Researcher: The target is KLLA0F16731p from Kluyveromyces, possibly just one domain of it: MTTSTADKMLKTLFVSLLDKNDRPLLVHAMDTESSQLEIKYNVLSNLALDYFGETTKGNMDAPPFYLFEMHEIVVYGEYLGQKGLKIVIGFNMREDDAIVPFFQKVKLYYLKSVINPFNDDWINQIRHKLDTLQLD

The starting design is a 79-residue minibinder: HHHHLSHEEMIELLKELRMELEELLEEQRKNIKEMRRRAGPDEQEEVDEKERRAEEIAERIREIIDALEREIRRLEAEQ

Predicted starting complex, target first:
Amino acid sequence: MTTSTADKMLKTLFVSLLDKNDRPLLVHAMDTESSQLEIKYNVLSNLALDYFGETTKGNMDAPPFYLFEMHEIVVYGEYLGQKGLKIVIGFNMREDDAIVPFFQKVKLYYLKSVINPFNDDWINQIRHKLDTLQLD
Amino acid sequence: HHHHLSHEEMIELLKELRMELEELLEEQRKNIKEMRRRAGPDEQEEVDEKERRAEEIAERIREIIDALEREIRRLEAEQ
């Protein structure tokens, strides 16, 4: 390996879940110090809704797709088709293929949480699992 | 560990976010212009629709910028 320690690794910056009415169920900053960053990520999640319409008009089952980039945050989105859920994840770099496993993990966390009839606090359960989310 | 932001720190964050949104707005405008420039005769209706959507996004960004400017002014007045 000849690359320097400055090589950039793909990382999640935030994960958002929005319901069928485009209301945020969760906006989660991956950095634990980041209450101020949650303001920015809420803005980006809301903007993502408008970019969904531009990019995926009529195609609710498309794989995760690029939405936009703002100041080193690259935002991707995916519909969870039949449920009307939108998943928005911000990354530190553009990687159209490498981001797919992150979306699959988030979908899995969501599905496991909502099918549990004893889990009245499923959003916090997802939040906890996101604190440990890693790619590799 | 959880820290409360000072008014000065919040103002700086909001100003940085405003600047980033202004850059995004400019980039959207450039993308619309380039898309129109490259479109052939058979693509004009498709470009018209994409341009309409892009203007909707631009208006949304302007609304957010205006809200940020109001919040910045409010916080500055409280200092």

How does it sit?

Modeller: It lays two helices against the target. From helix 1 and the loop before it, binder L5, M10, L13 and L17 cover target Q36, I39, K40 and V43. Further along, binder E20 forms a salt bridge with target K40, L21 rests on target M70, and Q28 hydrogen-bonds to target Y51. From helix 2, binder I57, R60, I61 and I64 meet target V43, L47, D50 and Y51. Every structure and binding effect here is computed, with no experiment behind it.

Researcher: Taking that design as the reference, does binding go down after E49→T in helix 2?

Modeller: No, it is predicted to stay level. Neither glutamate nor threonine holds a steady contact with the target, so the reference stays.

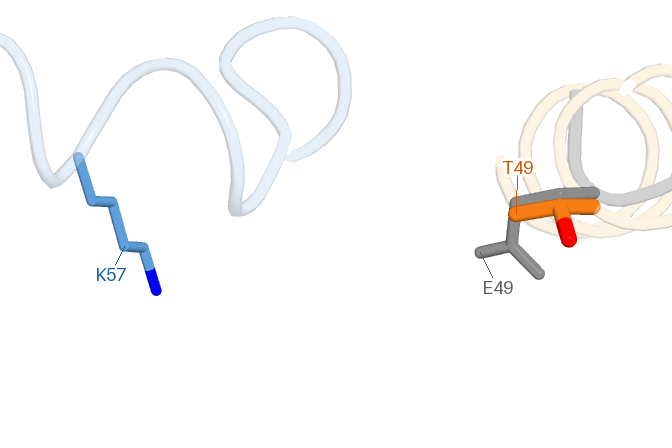
Binder E49→T with target K57, showing the old side chain in gray, the new one in orange and the target in blue. Throughout, dashed lines are the polar contacts of just the one model drawn; the text counts only contacts that most of the models share.

Researcher: Does H2→N, in the opening loop, reduce affinity?

Modeller: No, computed affinity seems steady. Neither residue engages the target consistently here, and H2 is kept.

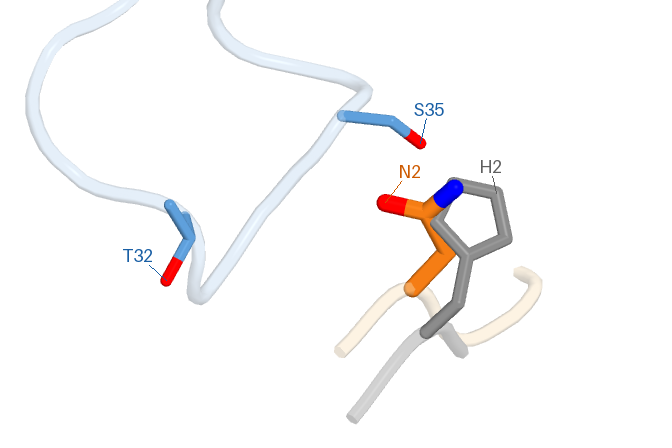
Binder H2→N with target T32 and S35.

Researcher: Does L21→V, in helix 1, favour or disfavour binding?

Modeller: It strongly disfavours predicted binding. Leucine rests against target M70, while the valine variant has no reliable placement on the target. Valine is shorter and branches at the beta carbon, next to the backbone, so it may both fit poorly and weaken the helix.

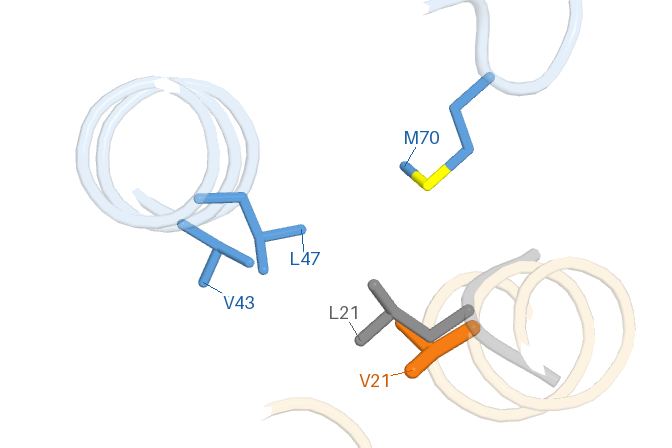
Binder L21→V, laid onto the reference pose, with target V43, L47 and M70.

Researcher: With L13→F, also in helix 1, is the binder stronger or weaker?

Modeller: Stronger, in the prediction. Leucine touches target Q36 and I39, whereas phenylalanine lies against Q36, L37 and K40. Its broad ring probably covers more of this helix, including the nonpolar stems of the glutamine and lysine. Binder L17 loses touch with target V43, but this variant still becomes the reference.

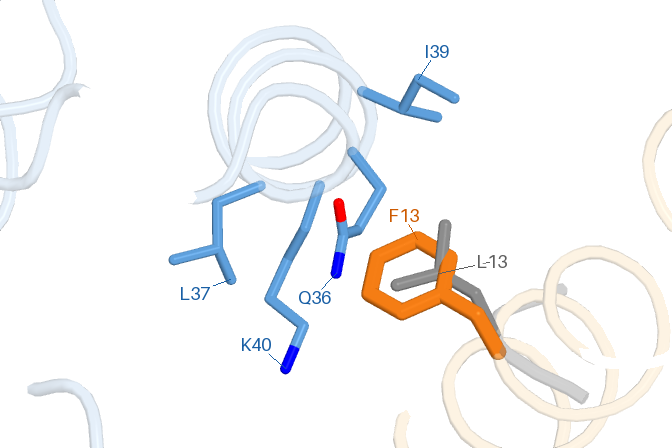
Binder L13→F with target Q36, L37, I39 and K40.

Researcher: What happens if we go with E27→D, further along helix 1?

Modeller: Predicted binding is roughly unchanged. Glutamate only grazes target E69, and the shorter aspartate makes no lasting contact. There seems little to lose, and E27 stays.

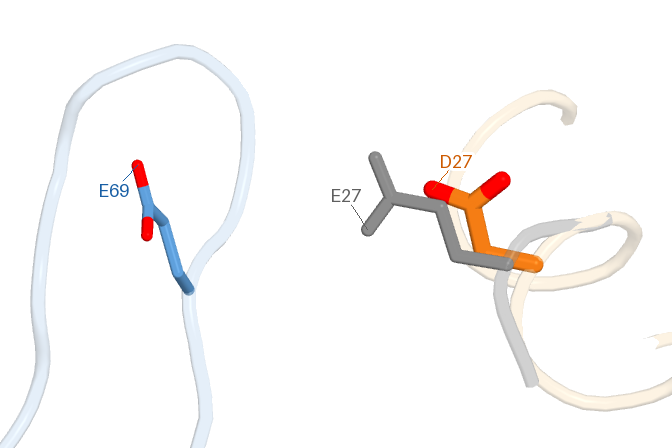
Binder E27→D with target E69.

Researcher: Does binding go down after L24→R, on the same helix?

Modeller: Yes, it is predicted to fall sharply. Leucine nestles against target F68 and M70, and with arginine the complex cannot be modelled with confidence. A charged group probably suits this greasy patch badly.

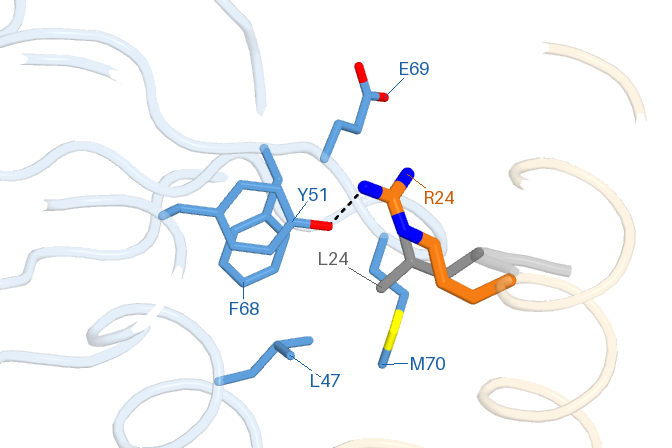
Binder L24→R with target L47, Y51, F68, E69 and M70.

Researcher: Does L21→I reduce affinity?

Modeller: Yes, computed affinity drops steeply. In the current reference, leucine touches target V43 and M70, but isoleucine leaves the docking uncertain. It matches leucine in size and shares valine's beta branch, which points to shape or helix preference more than volume.

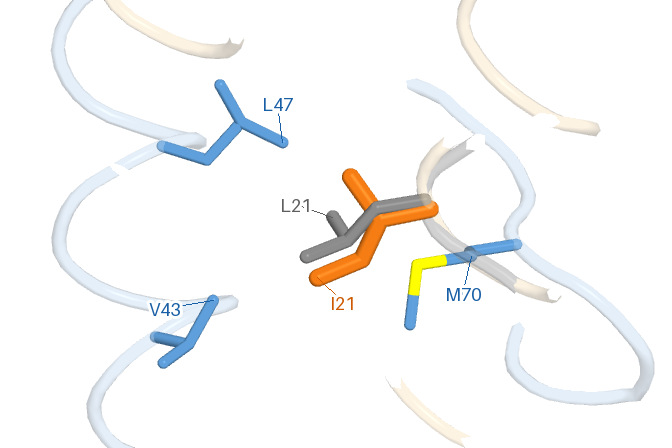
Binder L21→I, laid onto the reference pose, with target V43, L47 and M70.

Researcher: And does L21→F favour or disfavour binding?

Modeller: Neither, as modelled. The ring keeps target V43 and M70 and reaches L44 and L47. Binder R60 also picks up target L47, while binder R53 loses a salt bridge to target E54. The site apparently has room for a larger hydrophobic residue without a beta branch, but the extra contact brings no net gain, so L21 stays.

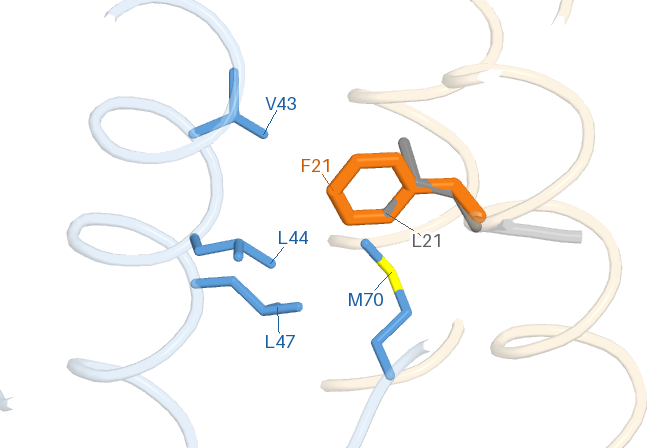
Binder L21→F with target V43, L44, L47 and M70.

Researcher: Would K50→I, in helix 2, give a stronger or weaker binder?

Modeller: Weaker, by the prediction. Neither side chain keeps a contact with the target, so the contacts do not explain the drop. The lysine remains.

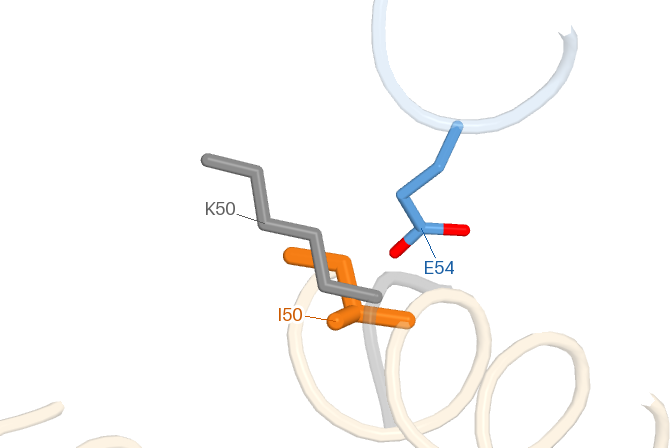
Binder K50→I with target E54.

Researcher: What happens with F13→G?

Modeller: Predicted binding gets much weaker. The ring's packing on target Q36, L37 and K40 gives way to a backbone hydrogen bond to Q36. Binder L14 now touches target I39 and binder E23 hydrogen-bonds to target H71, while the bridge from binder R53 to target E54 disappears. The new contacts seemingly cannot replace the ring, and glycine may also loosen the helix.

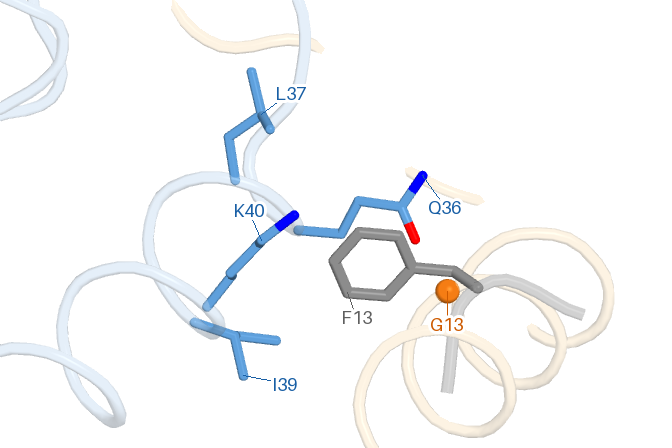
Binder F13→G with target Q36, L37, I39 and K40.

Researcher: Does binding go down after E20→Y, in helix 1?

Modeller: Yes, a long way in the model. Glutamate pairs with target K40 and lies against M70 and H71, whereas the tyrosine variant finds no convincing pose. Losing the charge pair is a likely cause, though the ring's bulk could also matter.

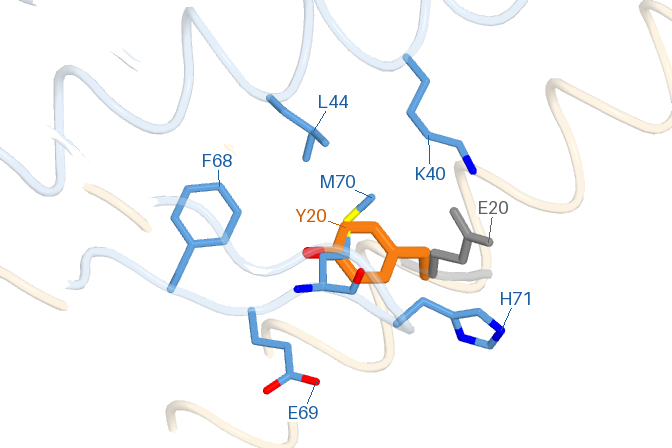
Binder E20→Y, laid onto the reference pose, with target K40, L44, F68, E69, M70 and H71.

Researcher: Does I61→L, in helix 2, reduce affinity?

Modeller: Yes, computed affinity decreases. Both residues sit against target L47. The bridge from binder R53 to target E54 goes, but it also goes with L21→F at no net cost, so the contacts leave this unclear. Isoleucine's shape may simply fit better, and it stays.

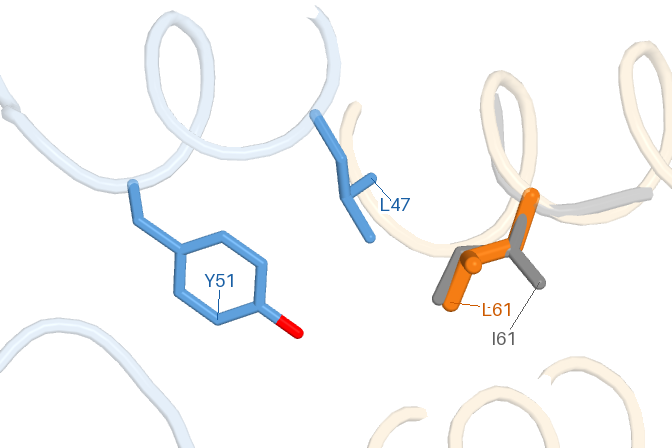
Binder I61→L with target L47 and Y51.

Researcher: Does F13→Q favour or disfavour binding?

Modeller: It heavily disfavours predicted binding. With glutamine replacing the ring on target Q36, L37 and K40, no dependable binding pose emerges. Taken with leucine and glycine, this suggests the position needs a large nonpolar surface, despite its polar neighbours.

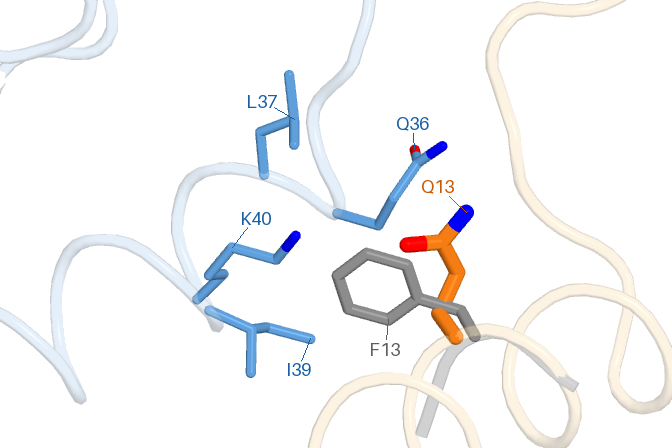
Binder F13→Q, laid onto the reference pose, with target Q36, L37, I39 and K40.

Researcher: With I64→H, in helix 2, is the binder stronger or weaker?

Modeller: Far weaker, as computed. Isoleucine leans on target V43, and the histidine variant cannot be placed with any certainty. A polar ring is probably a poor partner for that hydrophobic surface.

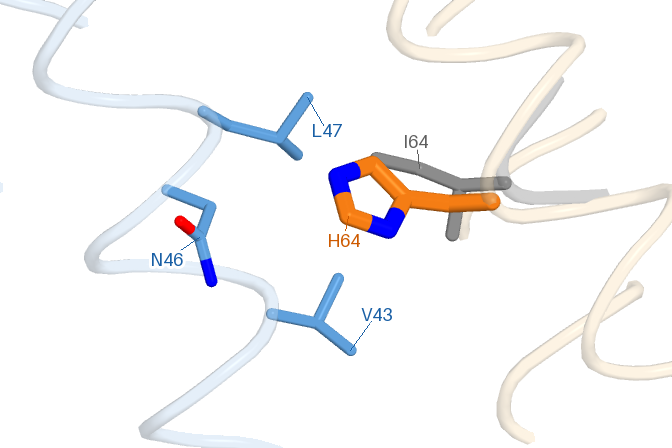
Binder I64→H with target V43, N46 and L47.

Researcher: What happens if we go with Q28→D, in helix 1?

Modeller: Predicted binding improves. Aspartate keeps glutamine's hydrogen bond to target Y51 and also packs against that residue. A short, charged acceptor may suit the tyrosine hydroxyl better. Although binder R53 again loses its bridge to target E54, this variant becomes the reference.

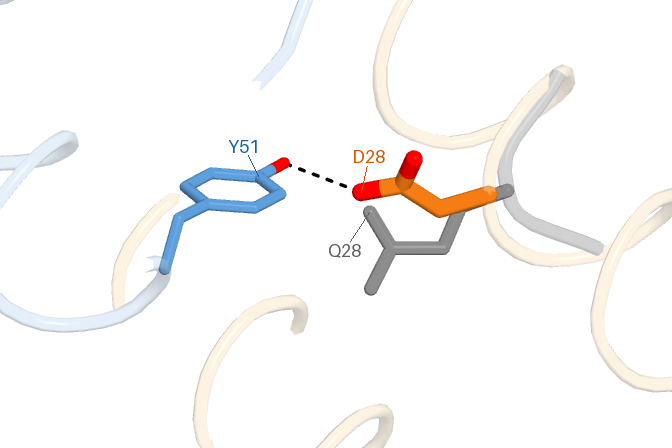
Binder Q28→D with target Y51.

Researcher: Does binding go down after E27→K?

Modeller: No, it is predicted to go up. Glutamate has no stable target contact in this reference, while lysine hydrogen-bonds to the backbone of target E69. Its long side chain carries a donor that neither glutamate nor aspartate offers, and a positive charge may also be welcome beside that acidic residue. The replacement is kept.

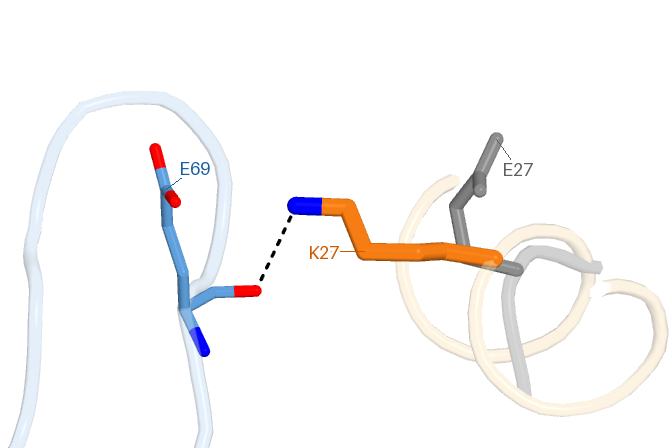
Binder E27→K with target E69.

Researcher: Which design is best overall?

Modeller: The one combining L13→F, Q28→D and E27→K. Its predicted binding is far better than the starting design's, and its interface is modelled with confidence. In this model, binder F13 sits against target Q36, I39 and K40.

Its sequence is: HHHHLSHEEMIEFLKELRMELEELLEKDRKNIKEMRRRAGPDEQEEVDEKERRAEEIAERIREIIDALEREIRRLEAEQ

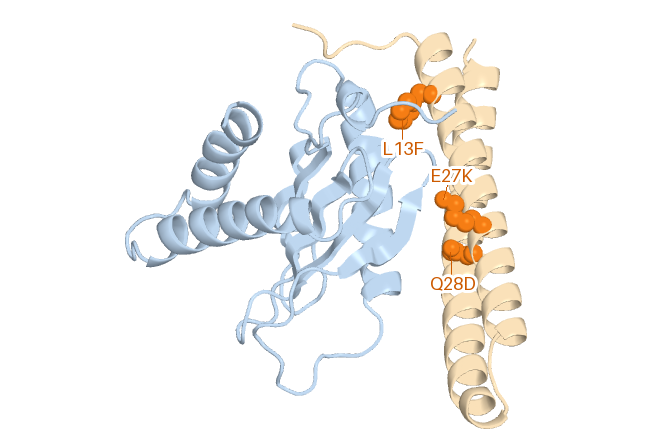
The whole final complex, with the target in pale blue, the binder in pale orange and the side chains that differ from the start as orange spheres.

Researcher: So what does this target want from a binder?

Modeller: The predictions favour a hydrophobic centre with well-placed polar partners around it. On binder helix 1, that means an aromatic ring at 13 over target Q36 and K40, leucine or phenylalanine at 21 against target M70, and leucine at 24 against target F68 and M70. On helix 2, they favour isoleucine at 61 and 64, facing target L47 and V43. The preferred polar partners are binder E20 for target K40, binder K27 for the backbone of target E69, and binder D28 for target Y51.

They argue against glycine or glutamine at binder position 13, tyrosine at 20, beta-branched residues at 21, arginine at 24 and histidine at 64. Even leucine at 61 carries a predicted cost, as does isoleucine at 50, which makes no steady contact with the target.